Q: How does an antibody grip a site where an exposed strand, mixing aromatic, aliphatic and histidine side chains, lies beside a helix bearing lysines and a leucine?

A: It has to cover nonpolar patches while finding partners for backbone groups and positive charges. Here the target is a bacterial addiction module toxin of the HicA family, and the binder is an antibody Fv. All structures and binding outcomes are computed, with no affinity measurements behind them.

Q: These are the starting sequences.

Target: MSERLPSLTPKQVLKALTRKEAGFYIHHVSASGHRYLAHPDDPSIRVVIPFHTRELPRGTLHSILKQAKLSREEFLDLLRG

Antibody: VH: QVQLVQSGAEVKKPGSSVKVSCKASGGTLSPYAISWVRQAPGQGLEWMGWITFEVGQTNYAQKFQGRVIITADESSNTAYMELNSLKSEDTAVYYCAKERYNDDDDDDPNSPPPLDIWGQGTMVTVSS VL: DIVLTQTPLSLPVSLGDQASISCRSSQSLLNSGGNNYLHWYLQKPGQSPKLLIYKSSNRYSGVPDRFSGSGSGTDFTLKISRVEAEDLGVYFCSQAGPGNRFTFGAGTKLELK

Predicted starting complex, target first:
Amino acid sequence: MSERLPSLTPKQVLKALTRKEAGFYIHHVSASGHRYLAHPDDPSIRVVIPFHTRELPRGTLHSILKQAKLSREEFLDLLRG
Amino acid sequence: QVQLVQSGAEVKKPGSSVKVSCKASGGTLSPYAISWVRQAPGQGLEWMGWITFEVGQTNYAQKFQGRVIITADESSNTAYMELNSLKSEDTAVYYCAKERYNDDDDDDPNSPPPLDIWGQGTMVTVSS
Amino acid sequence: DIVLTQTPLSLPVSLGDQASISCRSSQSLLNSGGNNYLHWYLQKPGQSPKLLIYKSSNRYSGVPDRFSGSGSGTDFTLKISRVEAEDLGVYFCSQAGPGNRFTFGAGTKLELK
Repeated sequence: MSERLPSLTPKQVLKALTRKEAGFYIHHVSASGHRYLAHPDDPSIRVVIPFHTRELPRGTLHSILKQAKLSREEFLDLLRG
Repeated sequence: QVQLVQSGAEVKKPGSSVKVSCKASGGTLSPYAISWVRQAPGQGLEWMGWITFEVGQTNYAQKFQGRVIITADESSNTAYMELNSLKSEDTAVYYCAKERYNDDDDDDPNSPPPLDIWGQGTMVTVSS
Repeated sequence: DIVLTQTPLSLPVSLGDQASISCRSSQSLLNSGGNNYLHWYLQKPGQSPKLLIYKSSNRYSGVPDRFSGSGSGTDFTLKISRVEAEDLGVYFCSQAGPGNRFTFGAGTKLELK
């Protein structure tokens, strides 16, 4: 079960979450460049993806998954395609 | 400042397809969305769909689902709208428009941004 | 999709008049942060639409202060304190719902009497 989350950039996370299977979309971009994701089926979802090119700290990645209401395994399935 | 320049006017027969381009200059469209909006002669504005350049994700208005294909080429900073199975009621000016950013303190998912930069429009005439 | 209803559809004026245009939404546009995500566009004759007011009351860059927007929830108003010739054209209100699905009001034509 405990497959470890890989190191990921913000763009890799964006691509995984915006896949058709997940259904998240970029709702808007802030003035500072952060991407805000929403989901049409749950208006309480707000996912903030930081704007930079380096890999995300693991705590930040875990926070993103919690905001998205995704389990680790659900997210790994999105990465694998 | 970003400017959106669209391809030229087209005359089409019923049943054919049209593909309109929208090229940005003066800045990149990533990560913003581009919407396509049309206006029939003497009529109001009708949203057709959007594409987000950074990830290629699209969303289409129900009326156009199955007939419209919106694409983007990030390397050329260009969006495209293809409308298939044309009918005379598709005669309209077709606009592309870029979403504005939201202020940093506005993160509500029910707070979508307005369209701040519009292309000049492309007249598409569908006649026999 | 959310329906926006504009009144009036045609608004004849004399230069120098005050003008008021209404937009009513079928659902509340008030977000959790207290902002109303209703936008106004002006389309001058022969031109593409241009953003005029965003988030109900914020003037876009370069828009004169004779334009003001107000309202909350479902009822919104655009006012022009003193109409000038360059203000003539069609005014559209706009919003986007879940999935950023845009809708527009039918438009209000501001024209000379």

How do they meet?

A: I mark heavy and light chain residues H: and L:, numbered sequentially along each chain rather than by an antibody scheme. Target residues have no prefix. CDR-H2 reaches the helix and forms a salt bridge with Arg35, while CDR-H1, CDR-H3 and CDR-L3 meet the strand from Tyr25 to Ser30. Each mutant is compared with the template, the best design so far.

Q: What does H:Val55Ala do in CDR-H2?

A: Predicted binding is far weaker. Valine rests against Leu14, Lys15 and Thr18 on the helix, and the mutant has no reliable placement. Removing two methyl groups probably leaves that patch poorly covered.

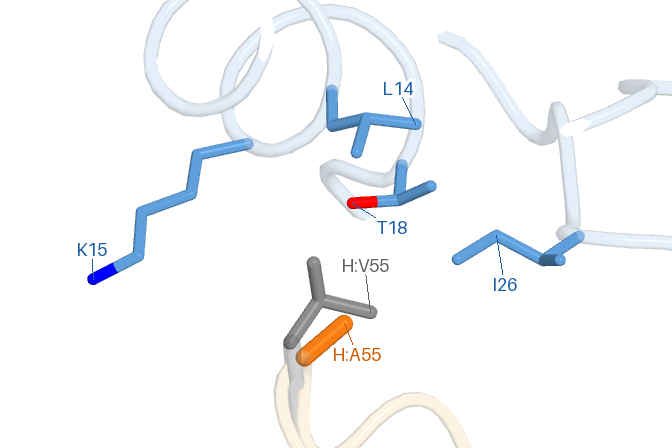
H:Val55Ala is laid onto the template's pose near Leu14, Lys15, Thr18 and Ile26, with the old side chain gray, the new one orange and target residues blue. The close-ups each come from a single predicted structure, whose polar contacts are dashed; the text goes by what most predictions agree on, which may be fewer bonds.

Q: And L:Tyr37Asp, in CDR-L1?

A: It ranks better and becomes the template. Neither residue touches the target consistently, so the effect is presumably indirect. H:Pro109 trades packing against Arg46 for a backbone hydrogen bond to it and gains contact with Tyr36. Meanwhile, H:Tyr101 loses its packing on Ala31, and H:Asn102 its packing on His28.

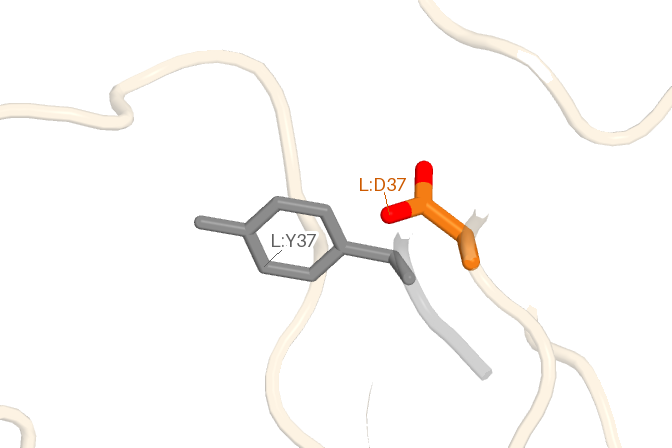
L:Tyr37Asp is shown with no target residue close enough to draw.

Q: How does L:Gly99Asn fare in CDR-L3?

A: It is a much poorer predicted binder. The glycine backbone hydrogen-bonds to Tyr25, whereas the mutant's binding mode is uncertain. A side chain may crowd this approach or disfavor a loop shape that glycine allows.

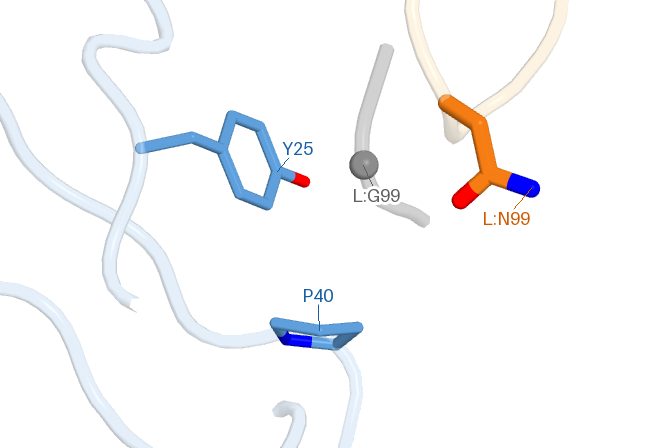
L:Gly99Asn is shown with Tyr25 and Pro40.

Q: What about H:Val55Leu?

A: It ranks far worse, with no dependable pose to replace valine's fit against Leu14, Lys15 and Thr18. Leucine is also nonpolar, but longer and branched farther out. Together with alanine, it suggests that this patch selects for size and shape.

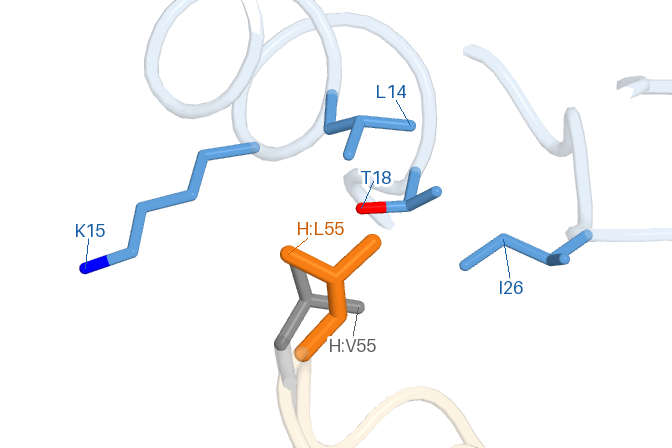
H:Val55Leu is laid onto the template's pose beside Leu14, Lys15, Thr18 and Ile26.

Q: What follows from H:Asn102Gly in CDR-H3?

A: Predicted binding is about the same, and the template stays. In this background, asparagine only grazes His28 through Ala31, as does glycine, so the amide seems to add little. H:Tyr101 replaces H:Tyr32 against Val29, and H:Pro113 loses His28, while His27 gains hydrogen bonds from H:Asn110 and L:Asn100.

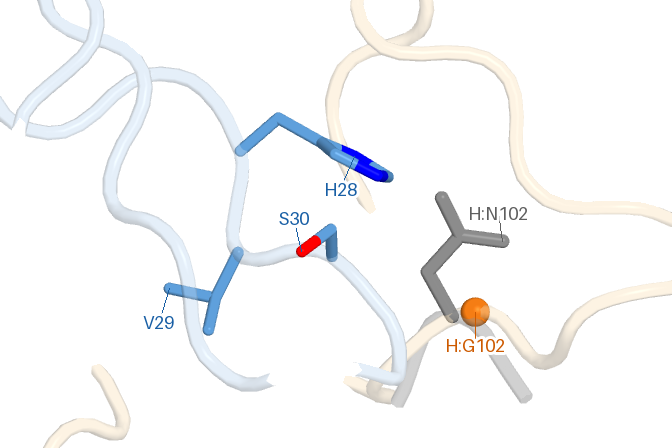
H:Asn102Gly is shown with His28, Val29 and Ser30.

Q: How about L:Asn100Met in CDR-L3?

A: It is predicted to bind far worse. Asparagine lies against Tyr25 and hydrogen-bonds to the His27 backbone; with methionine, the complex is poorly defined. Methionine's side chain cannot replace the amide's hydrogen bonding, which likely matters beside an exposed strand.

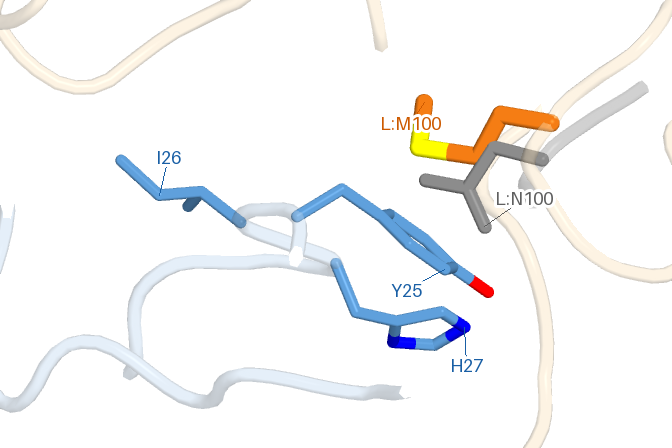
L:Asn100Met is shown with Tyr25, Ile26 and His27.

Q: What happens with H:Ser111Gln in CDR-H3?

A: It ranks worse. Serine only brushes His27 and His28. Glutamine makes a backbone hydrogen bond to His27 and H:Pro109 regains packing on Arg46, but H:Pro112 loses its contact with His27. The new bond may not repay the disturbed proline packing.

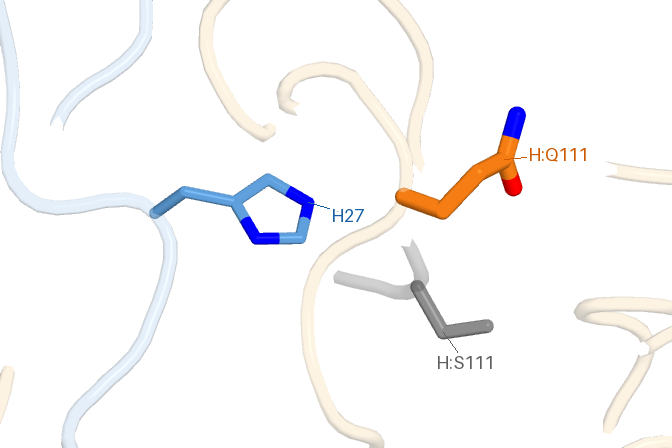
H:Ser111Gln is shown with His27.

Q: And H:Pro113Leu, in the same loop?

A: Predicted binding is much weaker. Proline sits against His28, and the mutant cannot be positioned with confidence. Leucine keeps the nonpolar character but lacks the ring that restrains the backbone, which may help shape this long loop.

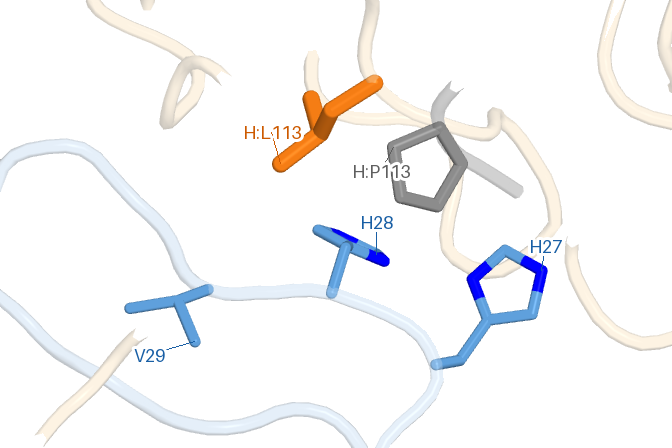
H:Pro113Leu is shown with His27, His28 and Val29.

Q: What does L:Gly99Ala give?

A: A far poorer predicted binder. The backbone bond to Tyr25 disappears, and alanine makes no lasting contact. H:Gln57 shifts its hydrogen bond from the Thr18 backbone to that of Ile26, and packing on Lys15 and Val29 is lost, despite gains at Ser30 and Ala31. One methyl group seems enough to unsettle the interface.

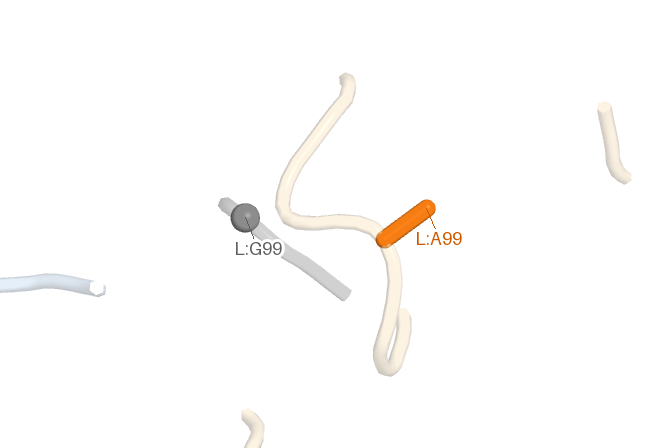
For L:Gly99Ala, the template is laid onto the mutant's pose, with no target residue close enough to draw.

Q: And L:Gly99Phe?

A: This mutant ranks far worse. An aromatic ring could in principle stack with Tyr25, but no trustworthy pose emerges in place of glycine's backbone bond. Small, polar and aromatic replacements all lose, pointing to a need for glycine's compactness or backbone freedom.

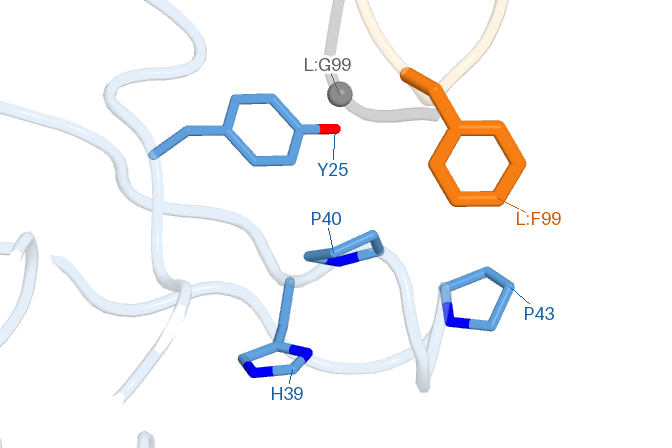
L:Gly99Phe is shown with Tyr25, His39, Pro40 and Pro43.

Q: How does H:Leu29Ser fare in CDR-H1?

A: Predicted binding is stronger, and this becomes the template, retaining L:Asp37. Neither leucine nor serine holds a target contact. However, H:Tyr32 gains packing on Ile26 and His28, and H:Thr52 on Ile26, while H:Pro31 loses Val29. The smaller residue may let the loop settle differently against the strand.

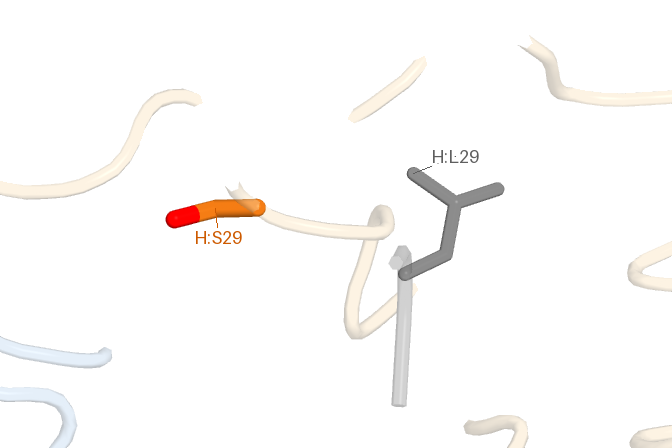
For H:Leu29Ser, the previous template is laid onto the mutant's pose, with no target residue close enough to draw.

Q: What about H:Phe53Leu in CDR-H2?

A: It is a better predicted binder and joins the two retained substitutions in the template. Neither side chain steadily touches the target, and the contacts do not explain the gain.

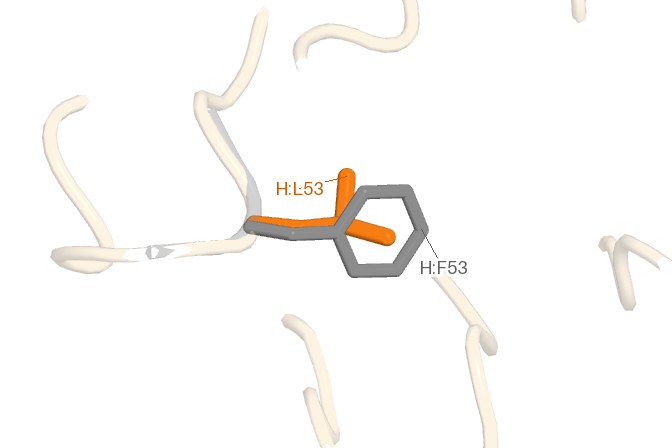
H:Phe53Leu is shown with no target residue close enough to draw.

Q: What does H:Ser111Tyr do?

A: It is predicted to bind much worse. Serine skims His27 and His28, whereas tyrosine leaves the docking uncertain. Since glutamine also loses here, larger side chains may interfere with how the loop meets the histidines.

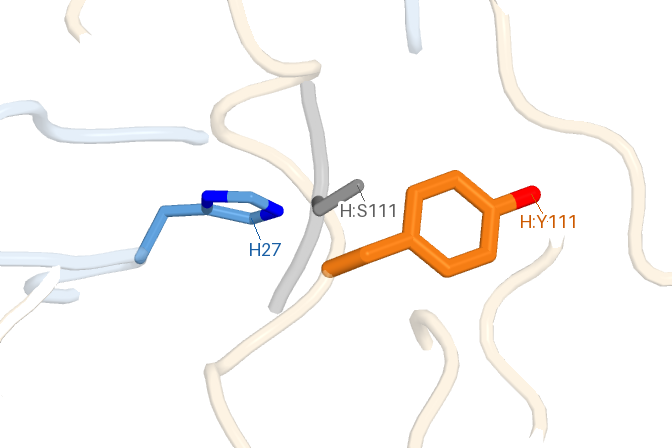
H:Ser111Tyr is laid onto the template's pose near His27.

Q: And its neighbor, H:Pro112Asn?

A: It ranks far worse. Proline's packing against His27 gives way to a hydrogen bond with it. H:Pro109 gains Tyr36, but L:Pro98 loses its contact with Pro40. The ring's surface and rigidity appear more valuable than the polar bond.

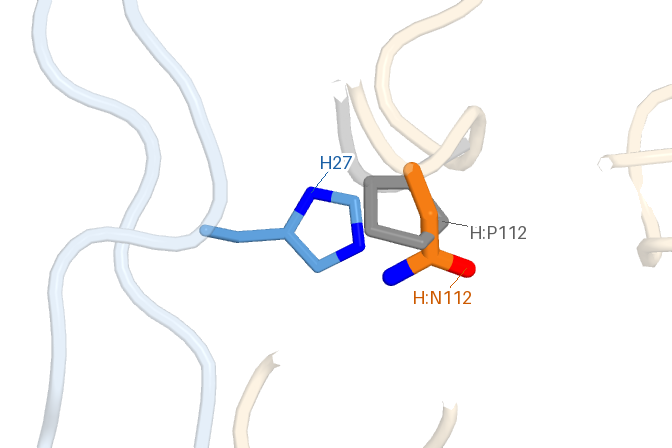
H:Pro112Asn is shown with His27.

Q: How does H:Glu54Thr fare in CDR-H2?

A: Predicted binding is far weaker. Glutamate lies along Leu14 and forms the salt bridge with Arg35; the mutant has no convincing placement. Threonine is shorter and uncharged, so it probably serves neither role.

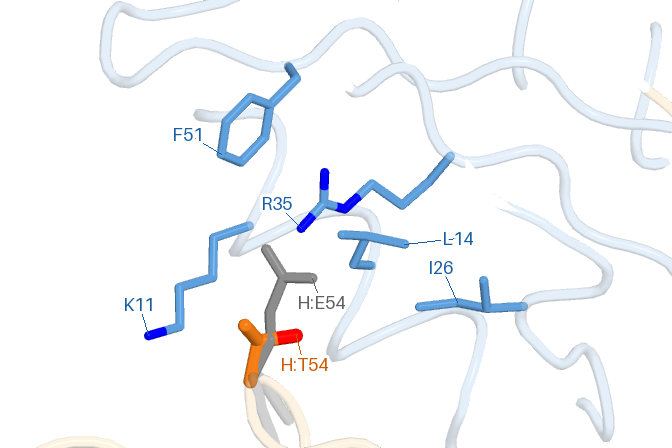
H:Glu54Thr is laid onto the template's pose with Lys11, Leu14, Ile26, Arg35 and Phe51.

Q: What about H:Thr52His, in that same loop?

A: It is a poorer predicted binder. Histidine keeps threonine's packing against Ile26 and adds a hydrogen bond to its backbone, and H:Pro109 gains Tyr36. Yet L:Asn100 loses its own bond to the Ile26 backbone, and L:Pro98 leaves Pro40. The larger ring may gain locally at the light chain's expense.

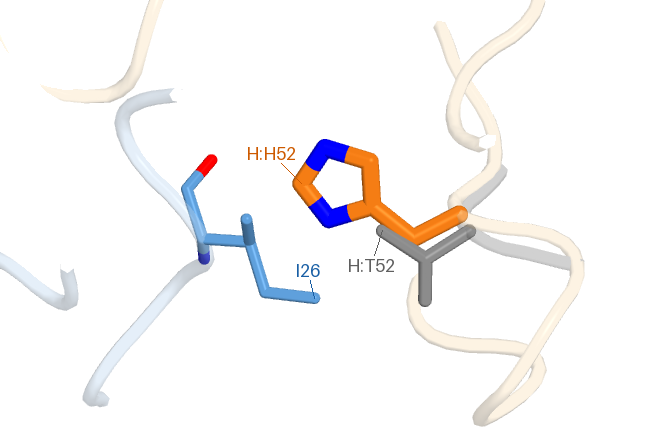
H:Thr52His is shown with Ile26.

Q: And H:Tyr32Ala in CDR-H1?

A: It ranks far worse. Tyrosine spans Ile26, His28 and Val29, while alanine reaches only Val29, and L:Pro98 again loses Pro40. A broad ring seems needed to cover this stretch.

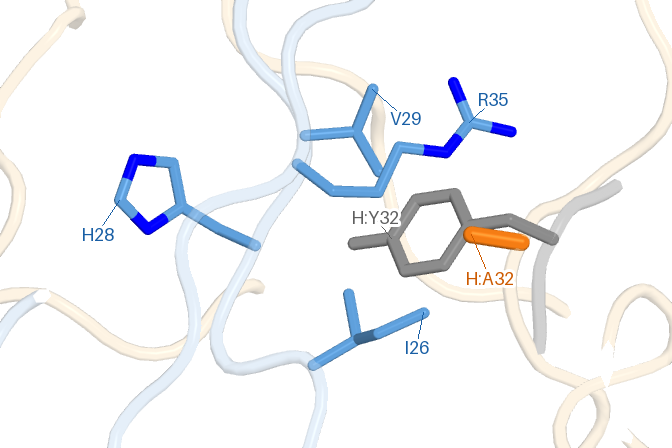
H:Tyr32Ala is shown with Ile26, His28, Val29 and Arg35.

Q: Which design is best overall?

A: The template carrying L:Tyr37Asp, H:Leu29Ser and H:Phe53Leu. It is predicted to bind far better than the starting antibody, with a confidently modelled interface.

Its sequence is: VH: QVQLVQSGAEVKKPGSSVKVSCKASGGTSSPYAISWVRQAPGQGLEWMGWITLEVGQTNYAQKFQGRVIITADESSNTAYMELNSLKSEDTAVYYCAKERYNDDDDDDPNSPPPLDIWGQGTMVTVSS VL: DIVLTQTPLSLPVSLGDQASISCRSSQSLLNSGGNNDLHWYLQKPGQSPKLLIYKSSNRYSGVPDRFSGSGSGTDFTLKISRVEAEDLGVYFCSQAGPGNRFTFGAGTKLELK

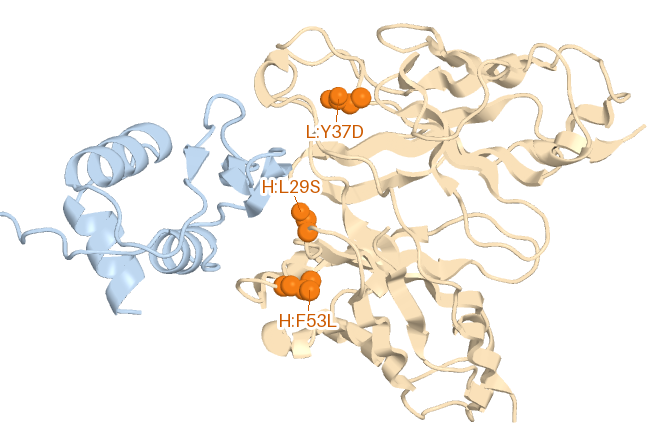
The whole final complex shows the target in pale blue, the binder in pale orange and side chains that differ from the start as orange spheres.

Q: What does this target want from a binder?

A: Along the strand, the predictions favor an aromatic ring at H:32, a compact threonine at H:52, and prolines at H:112 and H:113 against the histidines, preceded by a small serine. Near Tyr25, they favor glycine at L:99 and an amide at L:100 that can bond to the target backbone. On the helix side, they favor valine at H:55 and a long acidic side chain at H:54 for Arg35.

H:Trp50 against Tyr25, H:Gln57 bonding to the Thr18 and Phe24 backbones, and framework H:Glu74 pairing with Lys11 also contribute modelled contacts, though no mutant tests them.

The predictions disfavor adding a side chain at L:99, resizing H:Val55, removing the salt bridge, or gaining a hydrogen bond at the cost of existing packing. The predicted gains come instead from smaller residues at loop positions that make no steady contact with the target.